The target was a SUKH-4 family immunity protein from Streptomyces, or possibly one domain of it. The site considered here spanned loops, helices and strands. It included aromatic residues such as F49, Y50, W68 and Y88, the basic K52, and a C-terminal stretch in which E177 and E180 lay near I182.

Target sequence: MSFAVSPGELLGAFGLSGIVYFPLHEASGGSLDTRTAEFLCNVGLPDDFYFKSKASAGQEESINLAEWFGPGDGTLPEECRAWLVLSYFAASVIALDPETGKVYAFGEGEPLDSYVHLHRDVESLVYALFLFKKFEKSDHEDADVEEQVERLRAEIEAFDPLPFENDQSQWNLVLDEVIEGIW

The starting design was a 72-residue minibinder of two helices joined by a loop, and it had no reliable modelled position on the target.

Starting sequence: NLVEELKELEEALKQFFQELKFLFIRAMFEISLQGKNNQEEKEEALELFKELKEEIKEIIKEIREERKEAEQ

Modelled complex:
Amino acid sequence: MSFAVSPGELLGAFGLSGIVYFPLHEASGGSLDTRTAEFLCNVGLPDDFYFKSKASAGQEESINLAEWFGPGDGTLPEECRAWLVLSYFAASVIALDPETGKVYAFGEGEPLDSYVHLHRDVESLVYALFLFKKFEKSDHEDADVEEQVERLRAEIEAFDPLPFENDQSQWNLVLDEVIEGIW
Amino acid sequence: NLVEELKELEEALKQFFQELKFLFIRAMFEISLQGKNNQEEKEEALELFKELKEEIKEIIKEIREERKEAEQ
Repeated sequence: MSFAVSPGELLGAFGLSGIVYFPLHEASGGSLDTRTAEFLCNVGLPDDFYFKSKASAGQEESINLAEWFGPGDGTLPEECRAWLVLSYFAASVIALDPETGKVYAFGEGEPLDSYVHLHRDVESLVYALFLFKKFEKSDHEDADVEEQVERLRAEIEAFDPLPFENDQSQWNLVLDEVIEGIW
Repeated sequence: NLVEELKELEEALKQFFQELKFLFIRAMFEISLQGKNNQEEKEEALELFKELKEEIKEIIKEIREERKEAEQ
């Protein structure tokens, strides 16, 4: 099994306490994308972007969007109800469709039907987060931040163009904030 | 030295804003996890955070301009 990020590489970037393994419950009755399950089982997710549902309550089970969003958040499209909350990133809830492996983003304060197809799959998501983490660890005081950001964008796009296809995507907003110094 | 003081100020402000961002994210998640109908509280918090982000962005921009002038 070959993924864009190895378990060792992810561990090296995020540390022992920065890796979590996302629970998937096959007893829920839905199809589960095999490559997604293998990735989550063997590689895992960074902790910085993993959402710990009711972490103060100690719950370890996955939460779907229908359970996550309350009445005041608006009407959740039927196709989204069973998608799973992965994390919070860039002022957005990041969700996984376990049947297809696709990764979506729901912007805070945006209509629930305006969500973005942000990543091809969790492998693409974690690869982008891995590259971004390495970028964050680099000393940028002596380098052109805009040039470094463009290199990062190019690496992510070479693997998956979805993160930057929407000009208002979470990744475009994050990289703008990095250039502006407010990330 | 003025250049070094401005660099330290920018780094301190960035770290301060990172802590605020973390607290804001946690507060928004806790509100959502409680299952309360508190949309007004969410909207007010979001607006305040957006205003604070803009103010900090302008301050960082000013610090960078002052540092460039001091380096000449």

All structures were computed, and every effect on binding is a prediction drawn from them rather than a measurement. Each design was built on the best one so far, called the incumbent, and compared with it.

## Design 1: F29G and R64F

The first design combined F29G in the binder's first helix with R64F in its second. With the starting design unplaced, neither old residue had known contacts. The modelled interface was plausibly less stable afterwards, and both swaps were dropped. The position remained uncertain, although glycine's tendency to loosen helices may have contributed.

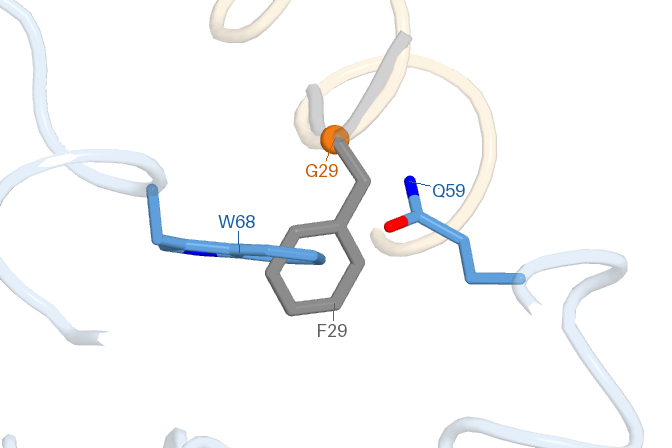
F29G near target Q59 and W68, with the binders superimposed, the old side chain gray, the new one orange and target residues blue. Only one of the repeated predictions is pictured each time, with dashes for its possible hydrogen bonds; a bond that most other predictions lack is treated as absent in the text.

## Design 2: L33A, K53H and K57R

L33A shortened a side chain in the first helix, while K53H and K57R replaced lysines in the second, all without established partners. Versus the incumbent, this variant was predicted to be the weaker binder. It too lacked a dependable placement, so contacts could not explain the result.

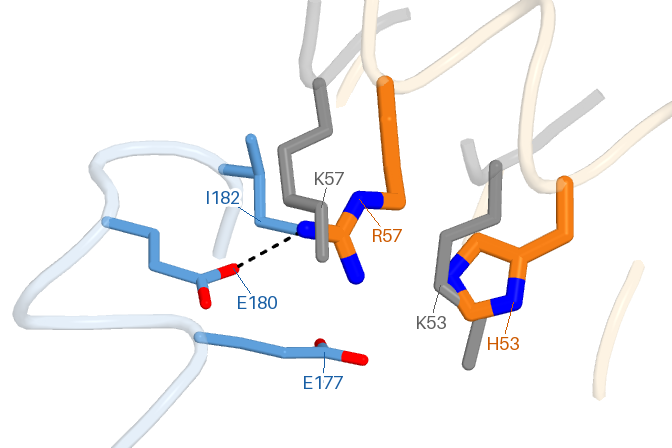
K57R and K53H near target E177, E180 and I182.

## Design 3: K21V and R64Q

K21V and R64Q each removed a positive charge, one from either helix, at positions whose contacts were unknown. The variant was expected to lose affinity and was discarded. No clear binding arrangement emerged, and the two effects could not be separated.

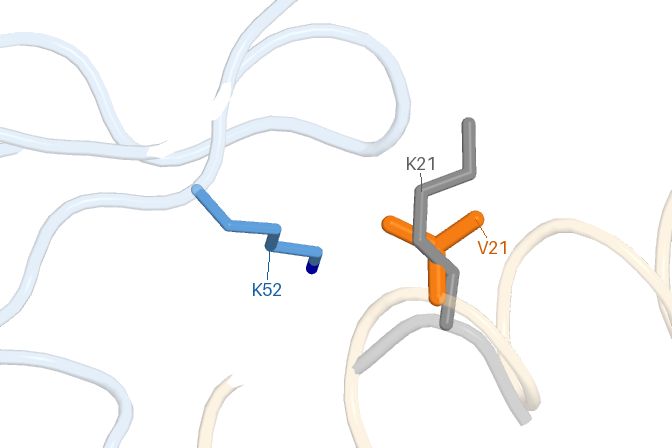
K21V near target K52, with the binders superimposed.

## Design 4: K14S and K57M

Two lysines with no assigned partners gave way to a small polar residue (K14S, first helix) and a flexible nonpolar one (K57M, second helix). The predicted grip was looser than before. The binder was still unplaced, leaving the cause open.

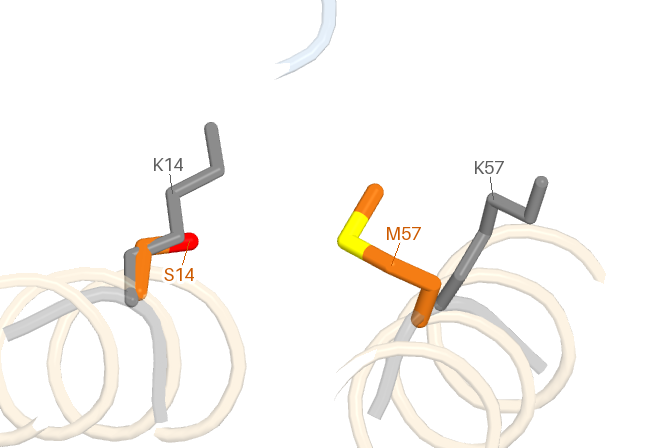
K57M and K14S, with the binders superimposed and no target residue close enough to draw.

## Design 5: R64L

R64L alone replaced the arginine late in the second helix, whose contacts remained undefined. The computed interface was plausibly less stable. Although the model again gave no trustworthy position, this isolated swap suggested that arginine supplied something leucine could not, perhaps charge or hydrogen bonding.

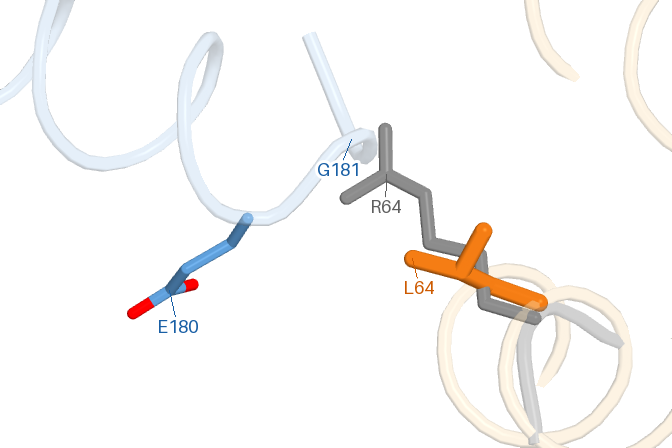
R64L near target E180 and G181, with the binders superimposed.

## Design 6: M28K, L46H and R64S

M28K and L46H made a nonpolar position in each helix polar, and R64S shortened the arginine. None of the old residues had known partners. Against the incumbent, the variant was probably the weaker binder by prediction. It had no settled placement, but like every earlier design lacking R64, it was rejected.

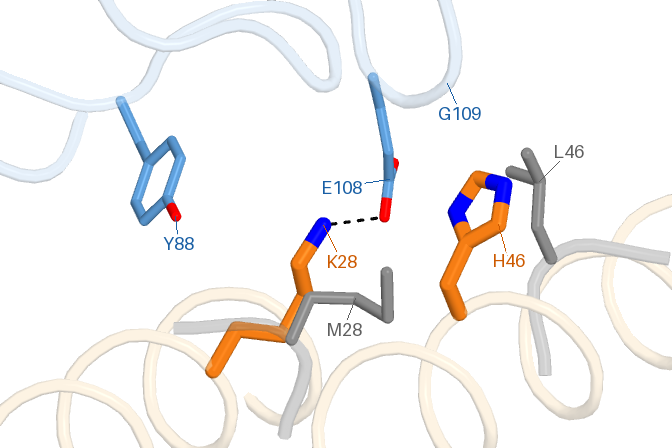
M28K and L46H near target Y88, E108 and G109.

## Design 7: K14R and I25V

Two conservative swaps, K14R and I25V, altered first-helix residues of unknown contact. The variant was expected to keep roughly the incumbent's affinity and was not adopted. Preserving charge and hydrophobicity apparently changed little, and the binder's location stayed unresolved.

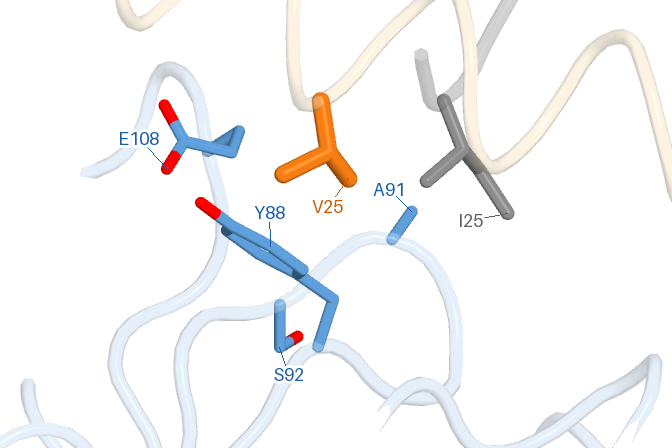
I25V near target Y88, A91, S92 and E108.

## Design 8: I25F

I25F put an aromatic ring in place of the same isoleucine, still without identified neighbours on the target. The modelled grip was about as tight as before, so the starting design remained the incumbent. With no credible complex, this said little about the room available at position 25.

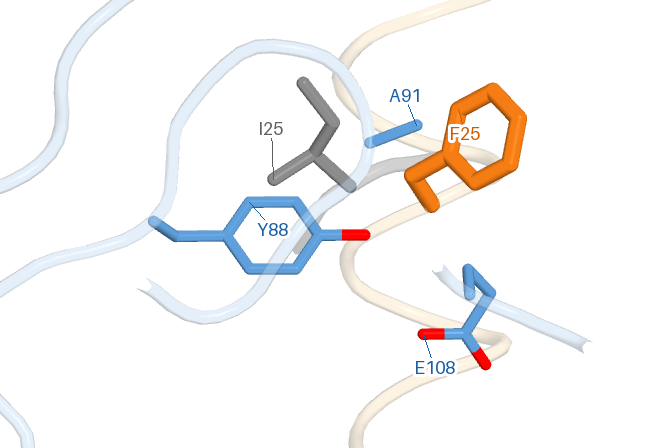
I25F near target Y88, A91 and E108.

## Design 9: F29Y and S32V

F29Y added a hydroxyl to a ring late in the first helix, and S32V made the position one turn along nonpolar. Neither old residue had defined contacts. The predicted interface was far more stable, and this design became the incumbent.

The binder now had a well-defined position. Its Y29 lay against target K52, K54, A57, W68 and Y88 and hydrogen-bonded to the backbone of K52, K54 and Y88, while V32 rested on W68. Tyrosine plausibly suited a pocket offering both nonpolar walls and exposed backbone, with valine covering the adjacent tryptophan, but the credit belonged to the pair.

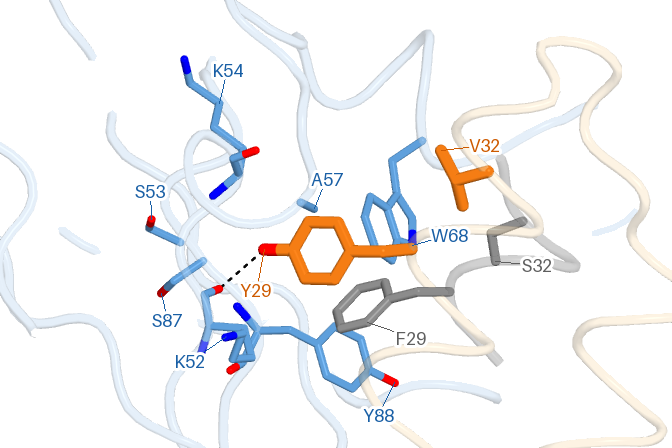
F29Y and S32V among target K52, K54, A57, W68 and Y88.

## Design 10: R64Q

R64Q replaced an arginine that now hydrogen-bonded to the backbone of target I179 and E180. Versus the incumbent, the variant was predicted to be a much weaker binder and was discarded. The complex lost its defined arrangement altogether. Glutamine can donate hydrogen bonds, but it is shorter and neutral, so arginine's reach and charge probably mattered at this acidic helix end.

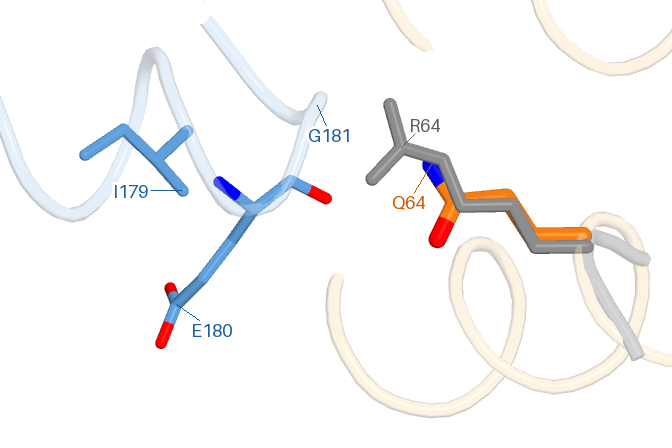
R64Q near target I179, E180 and G181, with the variant laid onto the incumbent's position.

## Design 11: K57I

K57I changed a second-helix lysine that formed a salt bridge with target E180 and leaned on I182. The variant was expected to lose affinity, and lysine stayed. Isoleucine kept the I182 contact but could not pair with E180, the likely cost. Binder R64 also traded its bond to the I179 backbone for one to G181, and an unfavourable approach of binder E10 to target D142 disappeared without rescuing the design.

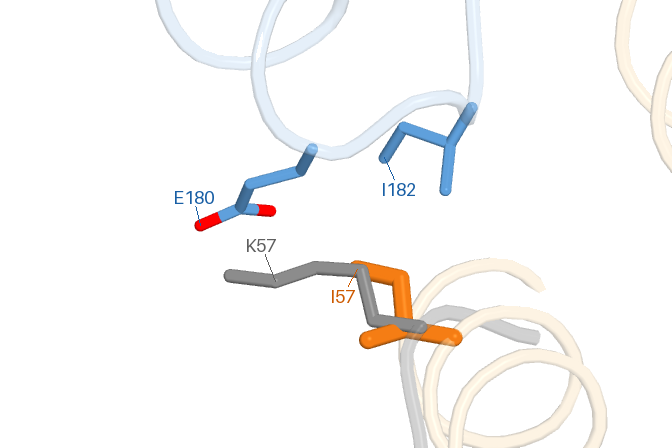
K57I beside target E180 and I182.

## Design 12: E10Y

E10Y replaced a glutamate early in the first helix that sat close to the like charge of target D142. The computed grip was tighter than before, and the swap was carried forward. Y10 lay against target G181 and hydrogen-bonded to its backbone, while binder K14 lost contact with that glycine. The gain plausibly combined relief of repulsion with the fit of a ring against backbone that no side chain shielded.

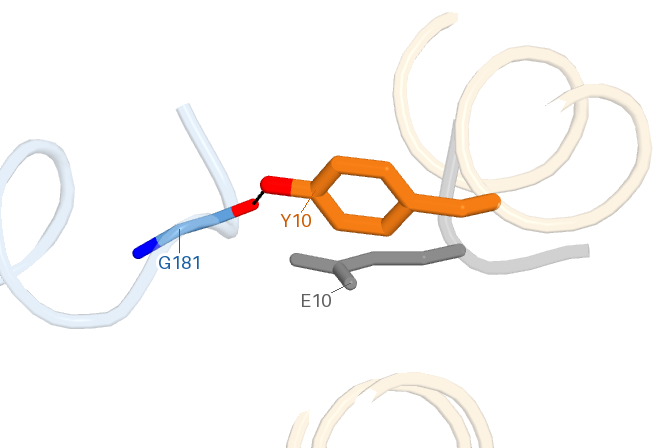
E10Y beside target G181.

## Design 13: Y29F and N37G

Y29F removed the hydroxyl from a residue that bonded to the backbone of target K52 and contacted K52, K54, W68 and Y88. N37G trimmed a loop residue touching target G70. The modelled interface was plausibly less stable, and neither swap was kept.

F29 still sat among K54, A57, W68 and Y88 but made no hydrogen bond, and G37 had no lasting contact. Binder F17 and M28 also parted from target I182 and Y88, respectively. The result fitted a role for the hydroxyl, although the loop swap may have contributed.

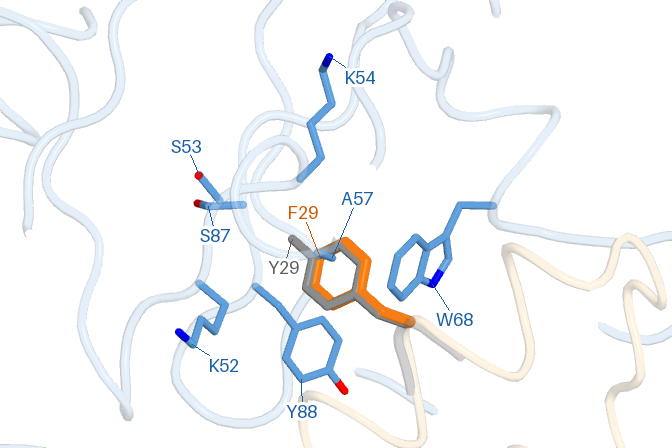
Y29F among target K52, K54, A57, W68 and Y88.

## Design 14: F22S and L46Y

F22S shrank a first-helix residue lying against target F49 and K52, and L46Y enlarged a second-helix residue touching E108. Predicted to be the stronger binder, this variant replaced the incumbent.

S22 stayed against F49 and formed a backbone-to-backbone hydrogen bond with it, binder K21 also reached F49, and Y46 covered both A91 and E108. In exchange, binder F24 left A91, Y29 left Y88, and K42 lost its salt bridge to E108. Serine may have let the helix approach the F49 loop while tyrosine filled space near A91, but neither swap was tested alone.

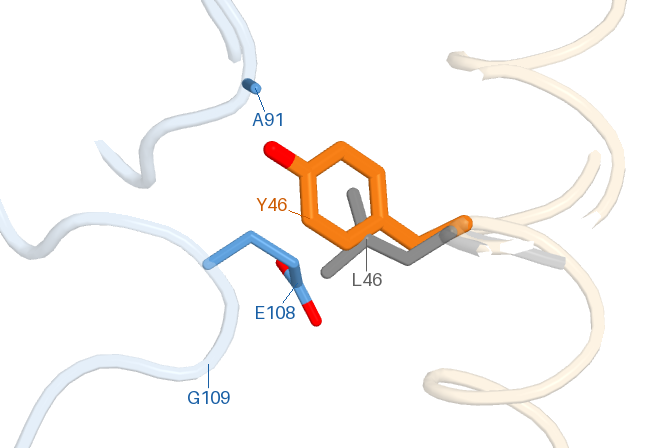
L46Y near target A91, E108 and G109.

## Design 15: K21I and V32L

K21I replaced a lysine that contacted target F49 and W183 and formed a salt bridge with E177. V32L enlarged the residue resting on W68. The variant was expected to lose a great deal of affinity and was rejected.

The binder shifted, bringing I21 against Y88 while L32 stayed on W68. Binder F17 reached W183 and K53 bonded to Y88 and E108, but S22 lost its bond to F49, I25 left Y50 and M28 left Y88. Losing the charge that paired with E177 may have freed the helix to move, though the bulkier leucine could also have displaced it.

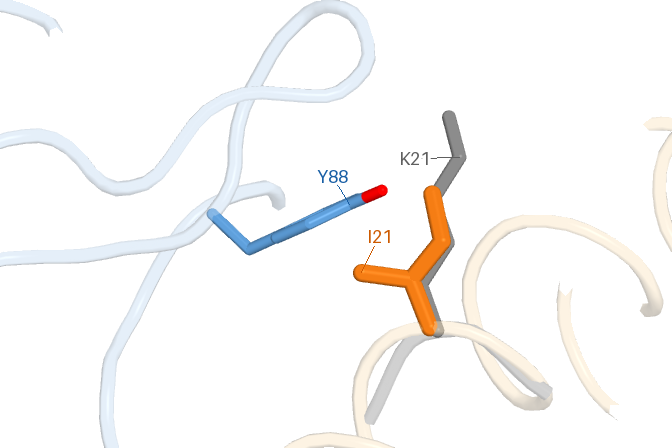
K21I beside target Y88, with the binders superimposed.

## Design 16: S22A and I25K

S22A removed the hydroxyl from the residue held against target F49, and I25K charged a position nestled against Y50, K52 and Y88. The predicted grip was far looser, and the incumbent stood. The variant could no longer be placed reliably. A lysine among aromatic rings and beside K52 was a plausible cause, consistent with the earlier tolerance of nonpolar swaps there, but S22A could not be excluded.

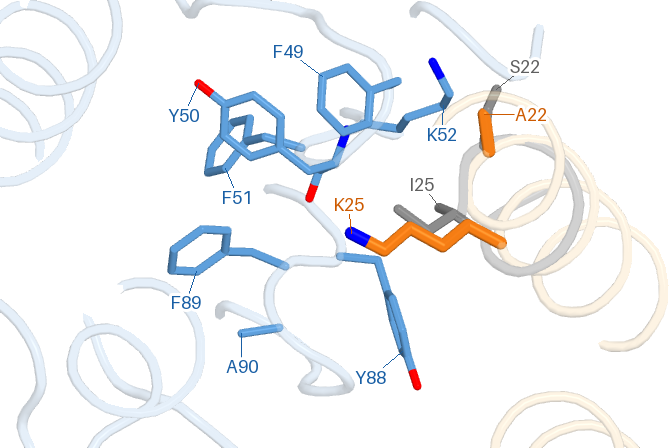
I25K and S22A near target F49, Y50, K52 and Y88, with the variant laid onto the incumbent's position.

## Design 17: V32I and R64M

V32I extended the residue on target W68. R64M replaced an arginine that by now formed a salt bridge with D142 as well as a bond to the E180 backbone. The computed interface was much less stable, and both swaps were dropped.

I32 kept its W68 contact, whereas M64 only grazed E180. Binder N37 reached G70, but K21 left W183, M28 left Y88 and S22 lost its bond to F49. Methionine's lack of charge and hydrogen-bond donors was the likelier cause, given the other swaps at 64, although V32I was not isolated.

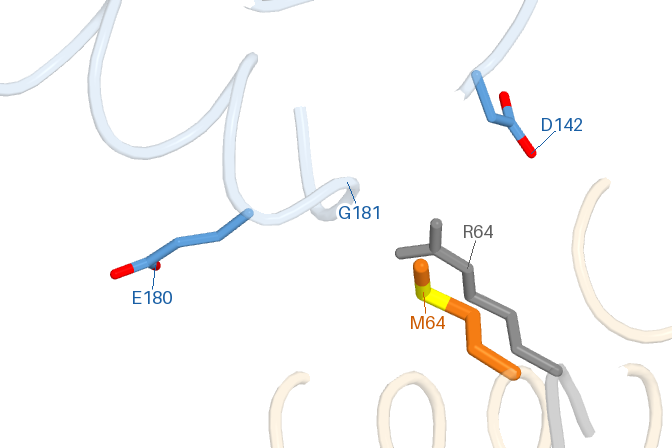
R64M near target D142, E180 and G181.

## Design 18: Q18R, R26D and I60V

In the first helix, Q18R changed a residue touching target F49, and R26D reversed a charge that lay against the similarly charged K52. In the second, I60V shortened a residue on I182. Versus the incumbent, the variant was predicted to be the stronger binder, and all three swaps were kept.

D26 formed a salt bridge with K52, while R18 and V60 retained the old contacts. The backbone of binder S22 now bonded to K52 instead of F49, K53 gained contact with I182, and R64 lost its salt bridge to D142. Turning repulsion into attraction at K52 was the most apparent explanation, though the swaps were only assessed together.

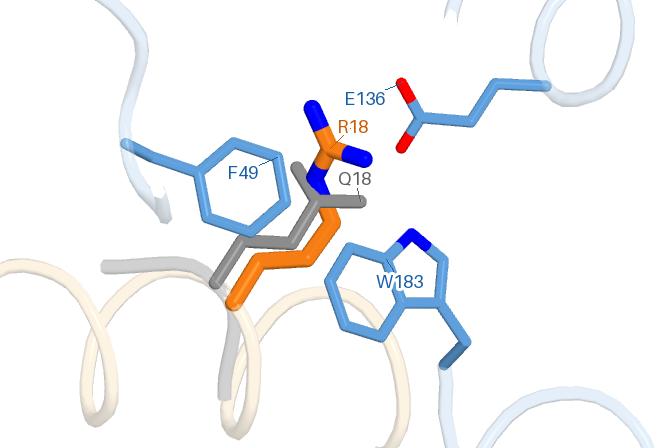
Q18R near target F49, E136 and W183.

## The resulting binder

Design 18 was the best overall, with a confidently modelled interface and far stronger predicted binding than the start. It carried E10Y, Q18R, F22S, R26D, F29Y, S32V, L46Y and I60V.

Final sequence: NLVEELKELYEALKQFFRELKSLFIDAMYEIVLQGKNNQEEKEEAYELFKELKEEIKEIVKEIREERKEAEQ

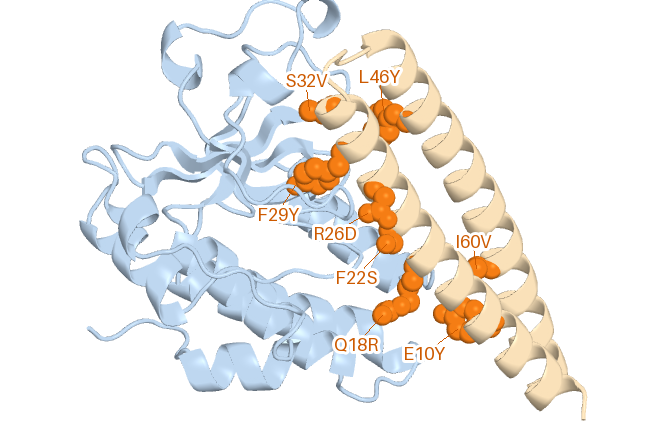
The whole final complex, with the target pale blue, the binder pale orange and side chains that differ from the start as orange spheres.

## What the target asked of a binder

Around target Y50, K52, W68 and Y88, the predictions favoured a largely nonpolar helix face made of binder F24, I25, M28 and V32, with a tyrosine at 29 able to hydrogen-bond to backbone. They also favoured designs with a small polar residue at 22 beside F49, an acid at 26 facing K52, and tyrosine at 46 over A91 and E108. Each of these preferences rested on grouped swaps.

At the target's acidic C-terminal stretch, the predictions favoured long basic side chains: K21 and K53 for E177, K57 for E180, and arginine at 64 for the E180 backbone. Binder F17 and V60 covered I182, and Y10 met G181. Single swaps supported the choices at 10, 57 and 64 most directly.

The predictions argued against like charges facing target D142 or K52, and against neutral replacements at binder positions 57 and 64. Less certainly, they disfavoured removing the charge at 21, introducing one at 25, enlarging V32 or losing the hydroxyl of Y29.